A glutamate stands out among the mostly hydrophobic side chains on one helical face of SdhE, an FAD assembly factor from Oceanospirillaceae. This face is the site addressed here by a nanobody (VHH). Every structure and every effect on binding comes from a prediction model, so each is presumably a reasonable guess, and none is a measurement.

Target sequence: MYSETDIKRLGWHCRRGMLELDVLLAPFLDQRFRSLPYEDQQRFEKLIECEDQDIFAWVMRNSEPEDPELQRIVNVILDDGQV

Starting nanobody: QVQLQESGGGLVQAGGSLRLSCAASERSSSIQATGWFRQGPGKEREFAAAISLKRGTTYYADSVKGRFTISRDNDKNTVYLQMNSLKPDDTAVYYCAAAKVALVVLFPFASIYVYWGQGTQVTVSS

This is the structural model for those sequences.
Amino acid sequence: MYSETDIKRLGWHCRRGMLELDVLLAPFLDQRFRSLPYEDQQRFEKLIECEDQDIFAWVMRNSEPEDPELQRIVNVILDDGQV
Amino acid sequence: QVQLQESGGGLVQAGGSLRLSCAASERSSSIQATGWFRQGPGKEREFAAAISLKRGTTYYADSVKGRFTISRDNDKNTVYLQMNSLKPDDTAVYYCAAAKVALVVLFPFASIYVYWGQGTQVTVSS
């Protein structure tokens, strides 16, 4: 189970210096992460440990991660980004 | 693969109007958004407007809000930029670009656009 201290740590990791990722990932952590199933929370933590250029290529649909866990969380983030 | 072709540029007097078109060479299910960027003389390229192709959600740079209207015709694989109340500062080469995602928060970022047109010149005289 993720504590508020854990989420704060994840928040520091979401500040990556690539503005496109910052404006996508930081609001997702702040607004959606707590409501995710625990397994998707673990997938998100795994995602933010990846390199910026890989994460960016995946969320832009320029490539697809080989790991099904990463495929899952990328899709969750993209589905949330509408409206 | 997908090629974008702008048209509709030209010379117009201040206060006038132009309509730009961005035609895609083929229908592609992977393209989800089309945007317009512009580069004025001696300036960096800047975002003007974008539209999601499925929902028609639009987003405009502050400098063009209320004057420019972006629209799409999915049957013709074409996106339009109606530019009204043109000012000399609107003088630029206008580029259309296409992205594989339609995330409104990312529309202003040129880095999300994977296909780019060659550009069409718009010149607004006083």

Numbering is sequential along each chain and follows no antibody scheme. The starting interface is built from CDR3. Binder V105, L106 and F109 cover target L19, E20 and V23, while binder S111 hydrogen-bonds to that glutamate, E20. Binder K100, V101 and I112 lie against target F56, M60 and R61, and binder L103 reaches target L78 and G81. Each candidate is made from the running best and compared with it. All substitutions are in the binder.

## Candidate 1: S28T

S28T adds a methyl group to a CDR1 serine that has no consistent contact with SdhE. Predicted affinity stays about the same. The threonine does not reach the target either, which probably explains the indifference. The starting design remains the running best.

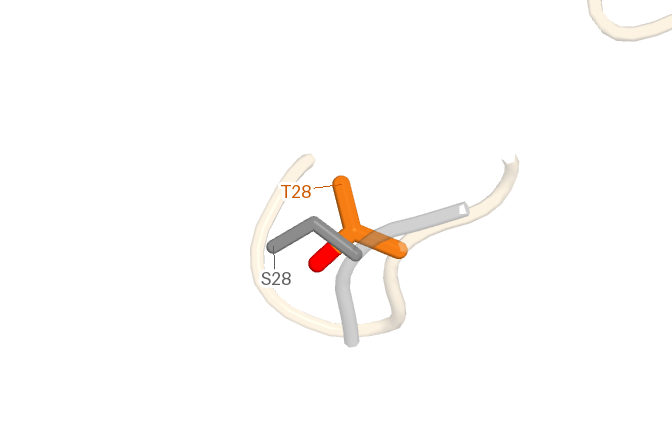
S28T, with no target residue near enough to draw; in the close-ups the old side chain is gray, the new one orange and target residues blue. In every panel, a dashed line is a polar contact in that particular model; the text counts only contacts that most of the models share.

## Candidate 2: L103F, F109T

L103F enlarges the leucine resting on target L78 and G81, and F109T shrinks the side chain covering target L19, E20 and V23. The variant is predicted to be far less able to bind. It cannot be placed on the target with confidence, so its contacts are unknown. A rigid ring may crowd the leucine's space, or a small polar threonine may leave the helix uncovered, but the two effects cannot be separated. Neither substitution is kept.

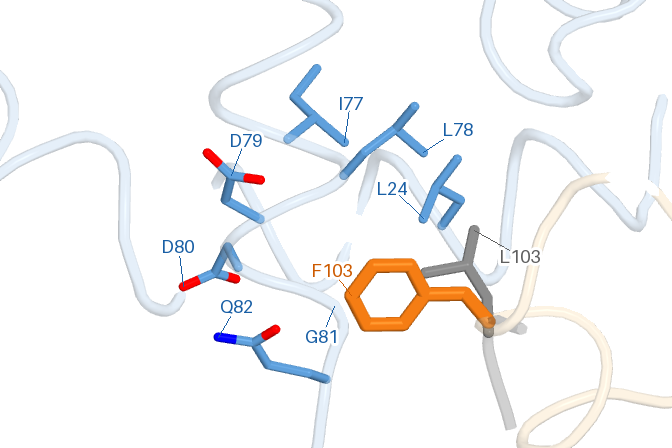
L103F laid onto the earlier design's pose, with target L24, L78, G81 and neighbouring residues.

## Candidate 3: Q32A, V104P, V114A

Q32A in CDR1 and V104P in CDR3 replace residues that make no regular contact, while V114A trims a CDR3 valine that only grazes target N62. The predicted result is an improvement. P104 now lies against V83, the last residue of the target chain, and the backbone of binder A102 gains a hydrogen bond to target Q82. Neither new alanine engages the target.

Proline restricts backbone rotation and may hold the loop in a shape that suits the target's tail, although this candidate alone cannot assign the credit. All three substitutions enter the running best.

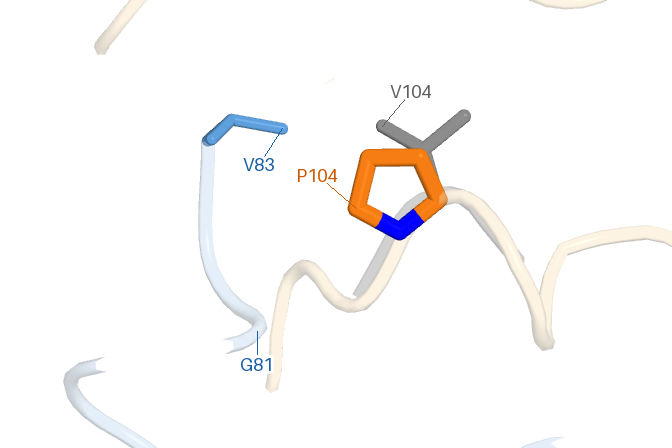
V104P beside target G81 and V83.

## Candidate 4: S52G, L106H, F109Y

S52G removes a CDR2 side chain that brushes target V83. L106H replaces a leucine lying on target E20 and V23, and F109Y adds a hydroxyl to the ring over target L19, E20 and V23. What follows for predicted binding is a large impairment.

H106 hydrogen-bonds to the backbone of target E20 and touches E20, L24 and M60, while Y109 retains L19 and E20. Both lose target V23. G52 still brushes target V83, which gains a backbone hydrogen bond with binder R55 and contact with binder A102. The new bonds may fail to repay the cost of putting polar groups on a hydrophobic patch, though a looser CDR2 could also contribute. The running best is unchanged.

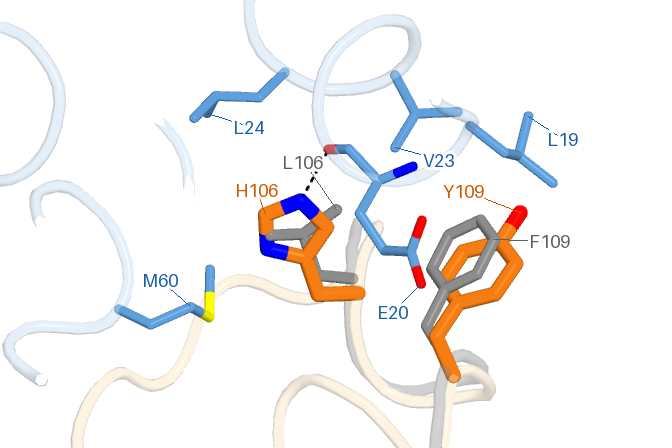
L106H and F109Y with target L19, E20, V23, L24 and M60.

## Candidate 5: F107W

F107W enlarges a CDR3 aromatic residue that has no lasting contact with the target. Predicted affinity goes up. The tryptophan reaches target V83, and binder A102 also settles against that valine. The longer indole ring probably spans a gap that phenylalanine cannot, helping to enclose the hydrophobic end of the tail. As the only substitution, F107W takes the credit and is carried forward.

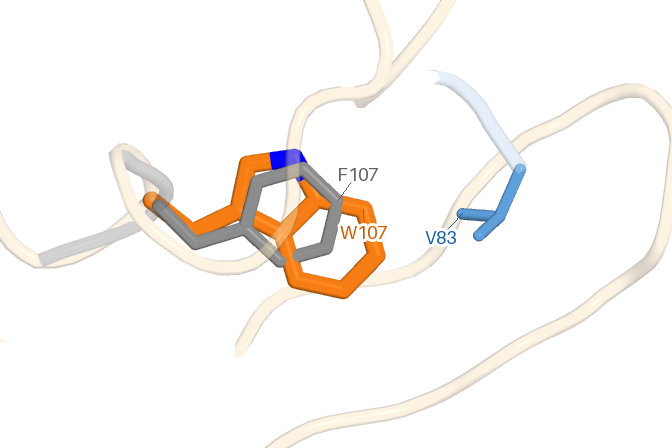
F107W next to target V83.

## Candidate 6: F109W, S111D, I112L

F109W enlarges the ring over target L19, E20 and V23. S111D replaces the serine hydrogen-bonded to target E20, and I112L reshapes the side chain against target F56 and M60. The variant is expected to be much less able to bind, and the model finds no reliable placement for it.

Aspartate would put a negative charge beside the glutamate and remove a hydrogen-bond donor, which makes it a plausible culprit. The two hydrophobic replacements may also fit poorly. All three are discarded.

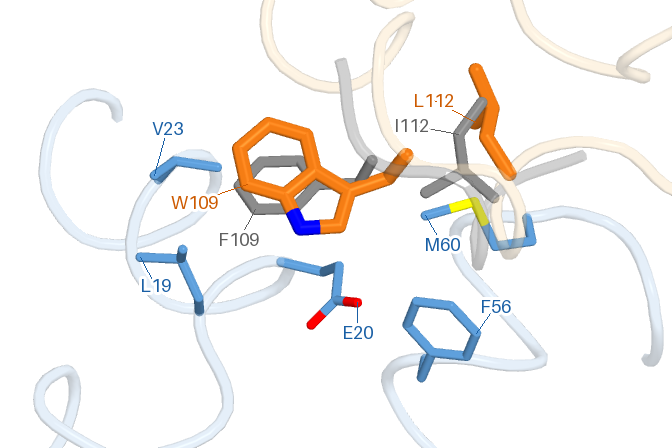
F109W and I112L with target L19, E20, V23, F56 and M60.

## Candidate 7: R55K

R55K exchanges one long, positive side chain for another at a CDR2 position touching target V83. The computed effect on binding is essentially neutral. Lysine keeps the contact, suggesting that the hydrocarbon stretch common to both residues is enough here. The running best retains arginine.

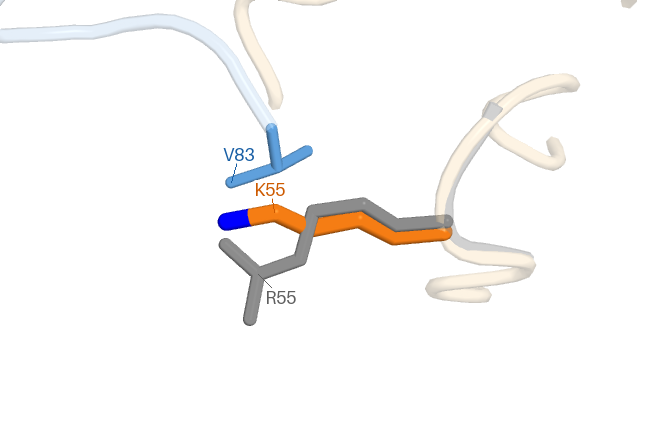
R55K beside target V83.

## Candidate 8: S52Q, L106F, I112F

S52Q lengthens a serine that now touches target V83 and hydrogen-bonds to its backbone. L106F and I112F put rings in place of the aliphatic side chains against target E20 and target F56 and M60, respectively. The expected consequence is severely impaired binding.

No dependable complex emerges. Each substitution adds bulk at an existing contact, so crowding is a reasonable explanation, but it cannot be traced to one position. None is adopted.

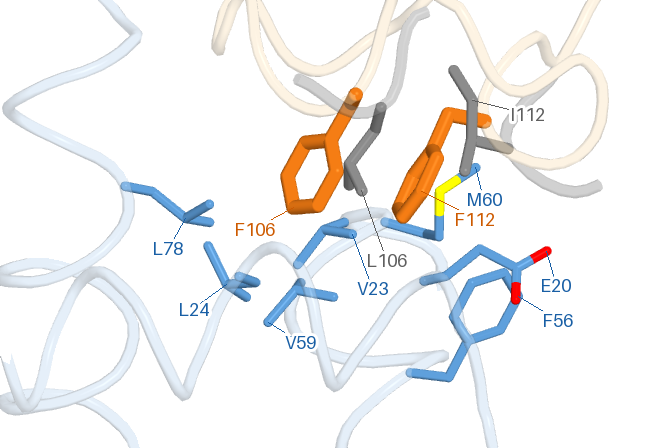
L106F and I112F among target residues including E20, V23, L24, F56 and M60.

## Candidate 9: V105Y

V105Y puts a large aromatic residue in place of the valine against target V23. Predicted affinity goes down. Tyrosine keeps V23 and adds target L24, but binder L103 loses both L24 and L78. The ring seems to gain its contact at the neighbouring leucine's expense, pushing it from its seat between the helices. Valine stays.

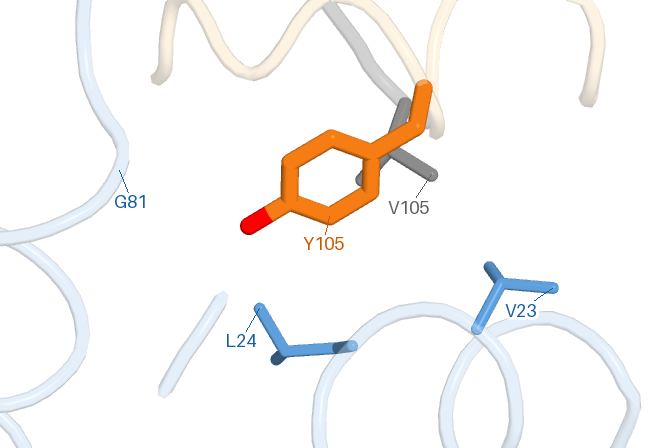
V105Y with target V23, L24 and G81.

## Candidate 10: P108T, A110E

P108T and A110E change the CDR3 residues on either side of binder F109, neither of which is in regular contact with SdhE. The variant is predicted to be better able to bind. The new side chains also stay clear of the target, while binder V101 gains contact with target R61 and binder L106 with target V23.

The loop may seat itself better once the proline is gone or these positions are polar, but the contacts do not reveal the mechanism or which substitution matters. Both join the running best.

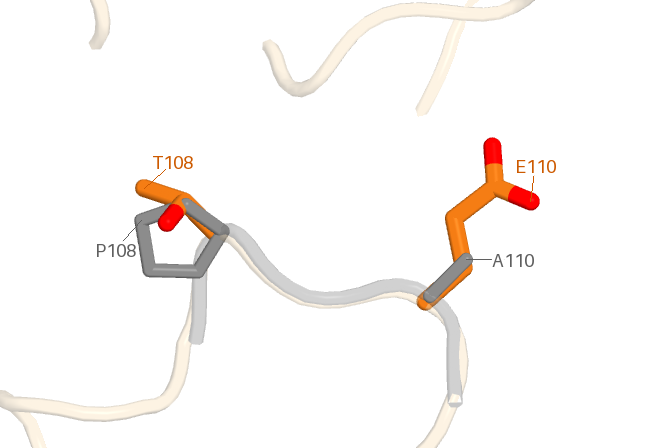
P108T and A110E, with no target residue close enough to show.

## Candidate 11: A99S

A99S adds a hydroxyl at the base of CDR3, where alanine does not engage the target. In the prediction, this is a neutral change. Serine makes no contact either, and binder V101 loses its contact with target L78 at no evident cost. The running best keeps alanine.

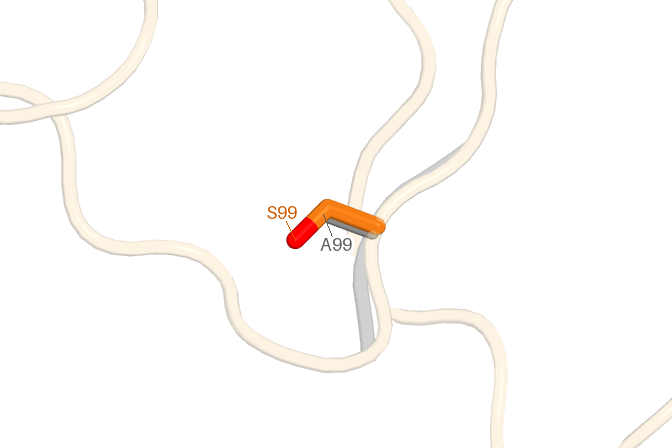
A99S, with no target residue within drawing range.

## Candidate 12: R55K

R55K is now made in the design carrying T108 and E110, where the arginine still lies against target V83. There is no net effect on modelled binding. Lysine again takes over the contact, so arginine's guanidinium group appears dispensable in both backgrounds. The substitution is not carried forward.

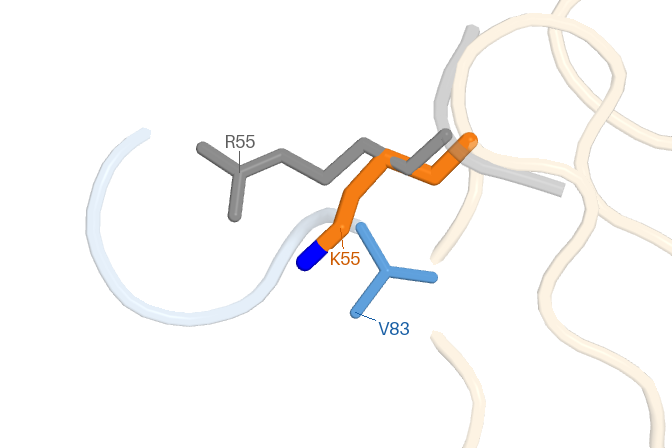
R55K with target V83.

## Candidate 13: S28T, T34V, R55K

S28T and T34V alter CDR1 residues that do not engage the target, and R55K alters the CDR2 residue touching target V83. Predicted affinity holds roughly level. K55 maintains that contact, while T28 and V34 make none. These conservative exchanges seem to leave the interface much as it was, and the running best stands.

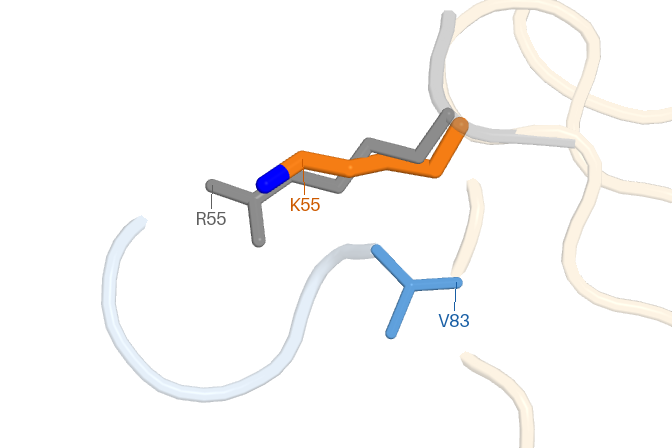
The R55K substitution of this candidate, alongside target V83.

## Candidate 14: T34V

T34V by itself swaps a hydroxyl for a methyl group at a CDR1 position outside the interface. The variant is expected to bind about as well as the running best. Valine has nearly the same shape as threonine and likewise finds no partner on SdhE, so the added hydrophobicity presumably has nothing to offer. It is not retained.

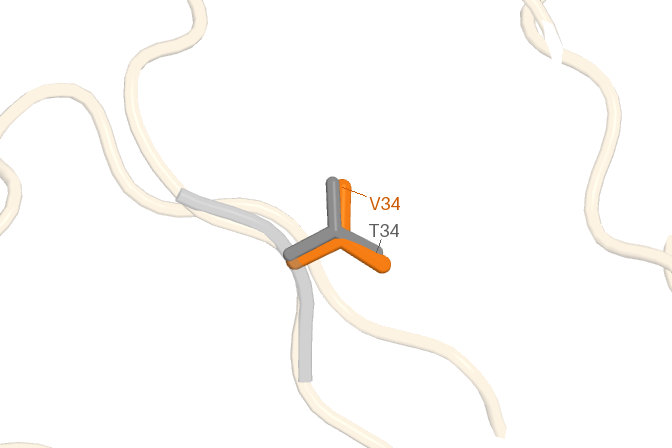
T34V, with no target residue nearby to draw.

## Candidate 15: A102G, P104V

A102G strips the methyl group from a residue that touches target V83 and uses its backbone to hydrogen-bond with target Q82 and V83. P104V returns the proline against V83 to the original valine. The predicted outcome is a major setback.

G102 keeps only the backbone bond to V83, although V104 still touches that residue. Binder V101 loses target L78 and Q82, and binder L103 loses target L24. Both substitutions give the backbone more freedom, which could loosen this whole stretch of CDR3. Both are dropped.

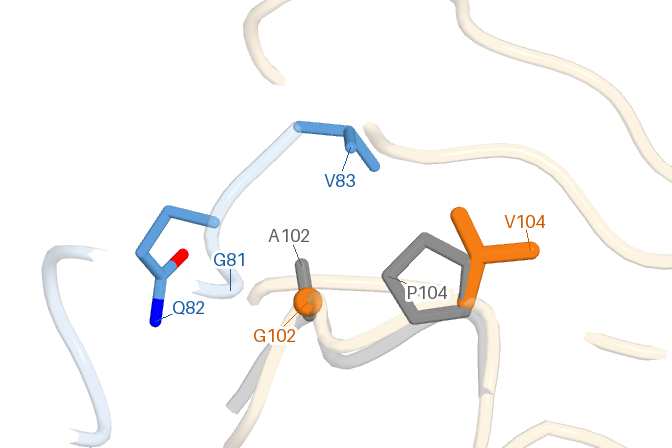
A102G and P104V with target G81, Q82 and V83.

## Candidate 16: S28T, A32G, P104E

S28T changes a serine outside the interface, A32G removes a methyl group in glancing contact with target Q82, and P104E replaces the proline against target V83. Modelled binding is strongly impaired.

None of the new residues holds a contact. Binder V101 loses target L78, and binder A102 loses its hydrogen bond to target Q82. S28T was neutral earlier, so suspicion falls on the other two. Glutamate lacks proline's rigidity and is a poor partner for a valine, while glycine may loosen CDR1. The running best is unchanged.

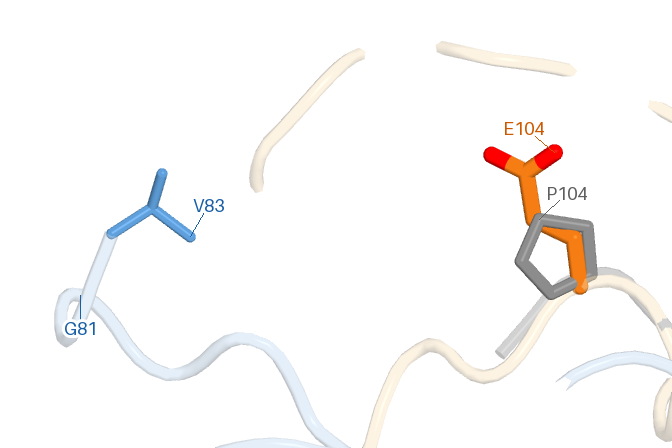
P104E near target G81 and V83.

## Candidate 17: P104V

P104V alone restores the starting residue where proline meets target V83. Predicted affinity falls. Valine still touches V83, but binder V105 and L106 both lose target V23. Proline's value therefore seems to lie in shaping the loop for its neighbours, and it stays. The drop is smaller than in candidate 15, suggesting that A102G did additional harm there.

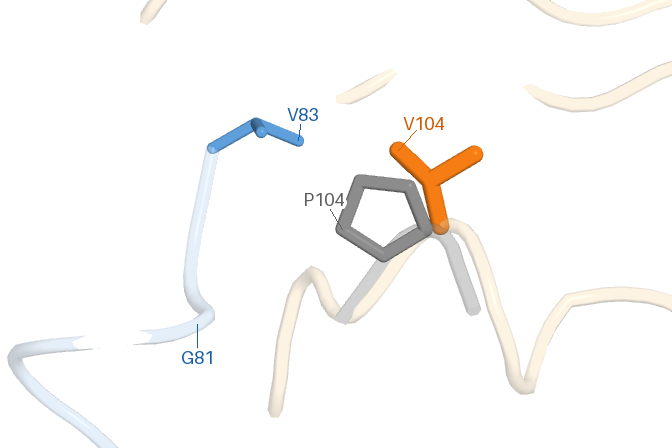
P104V alongside target G81 and V83.

## The best design

The best design overall is candidate 10, which carries Q32A, V104P, F107W, P108T, A110E and V114A. It is predicted to bind far better than the starting nanobody, and its interface is modelled with confidence.

Final nanobody: QVQLQESGGGLVQAGGSLRLSCAASERSSSIAATGWFRQGPGKEREFAAAISLKRGTTYYADSVKGRFTISRDNDKNTVYLQMNSLKPDDTAVYYCAAAKVALPVLWTFESIYAYWGQGTQVTVSS

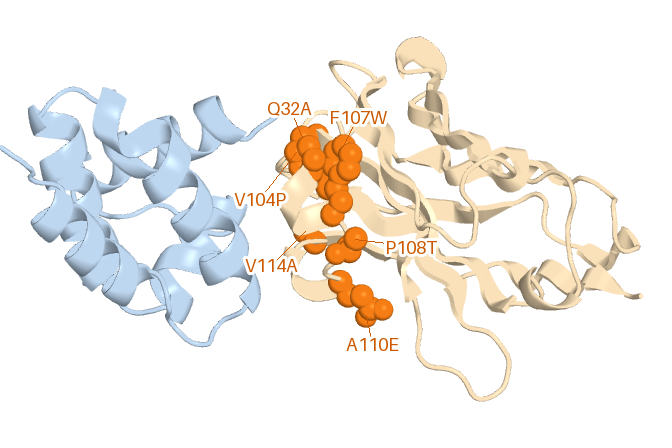
The whole final complex, with the target pale blue, the binder pale orange and side chains that differ from the start as orange spheres.

## What SdhE wants from a binder

On the helices, the predictions favor hydrophobic side chains of the original sizes. Binder L103 sits against target L24, L78 and G81, and binder V105, L106 and F109 cover target V23 and its surroundings. Binder V101 and I112 meet target M60, with I112 also on F56. At the polar spots, the favored design offers the neutral hydroxyl of S111 to target E20, and K100 to the backbone of target R61.

At the target's tail, the predictions favor alanine at binder position 102, whose backbone bonds to Q82 and V83, along with proline at 104 and tryptophan at 107 around V83. CDR2 adds S52, T57 and either arginine or lysine at 55. Away from direct contact, T108 and E110 are favored as a pair, while conservative changes at 28, 34 and 99 make little difference.

The predictions most directly disfavor tyrosine at binder position 105 and losing the proline at 104. Evidence from combined substitutions also argues against glycine at 102, an acid facing target E20, and bulkier or more polar residues at the hydrophobic contacts made by 103, 106, 109 and 112.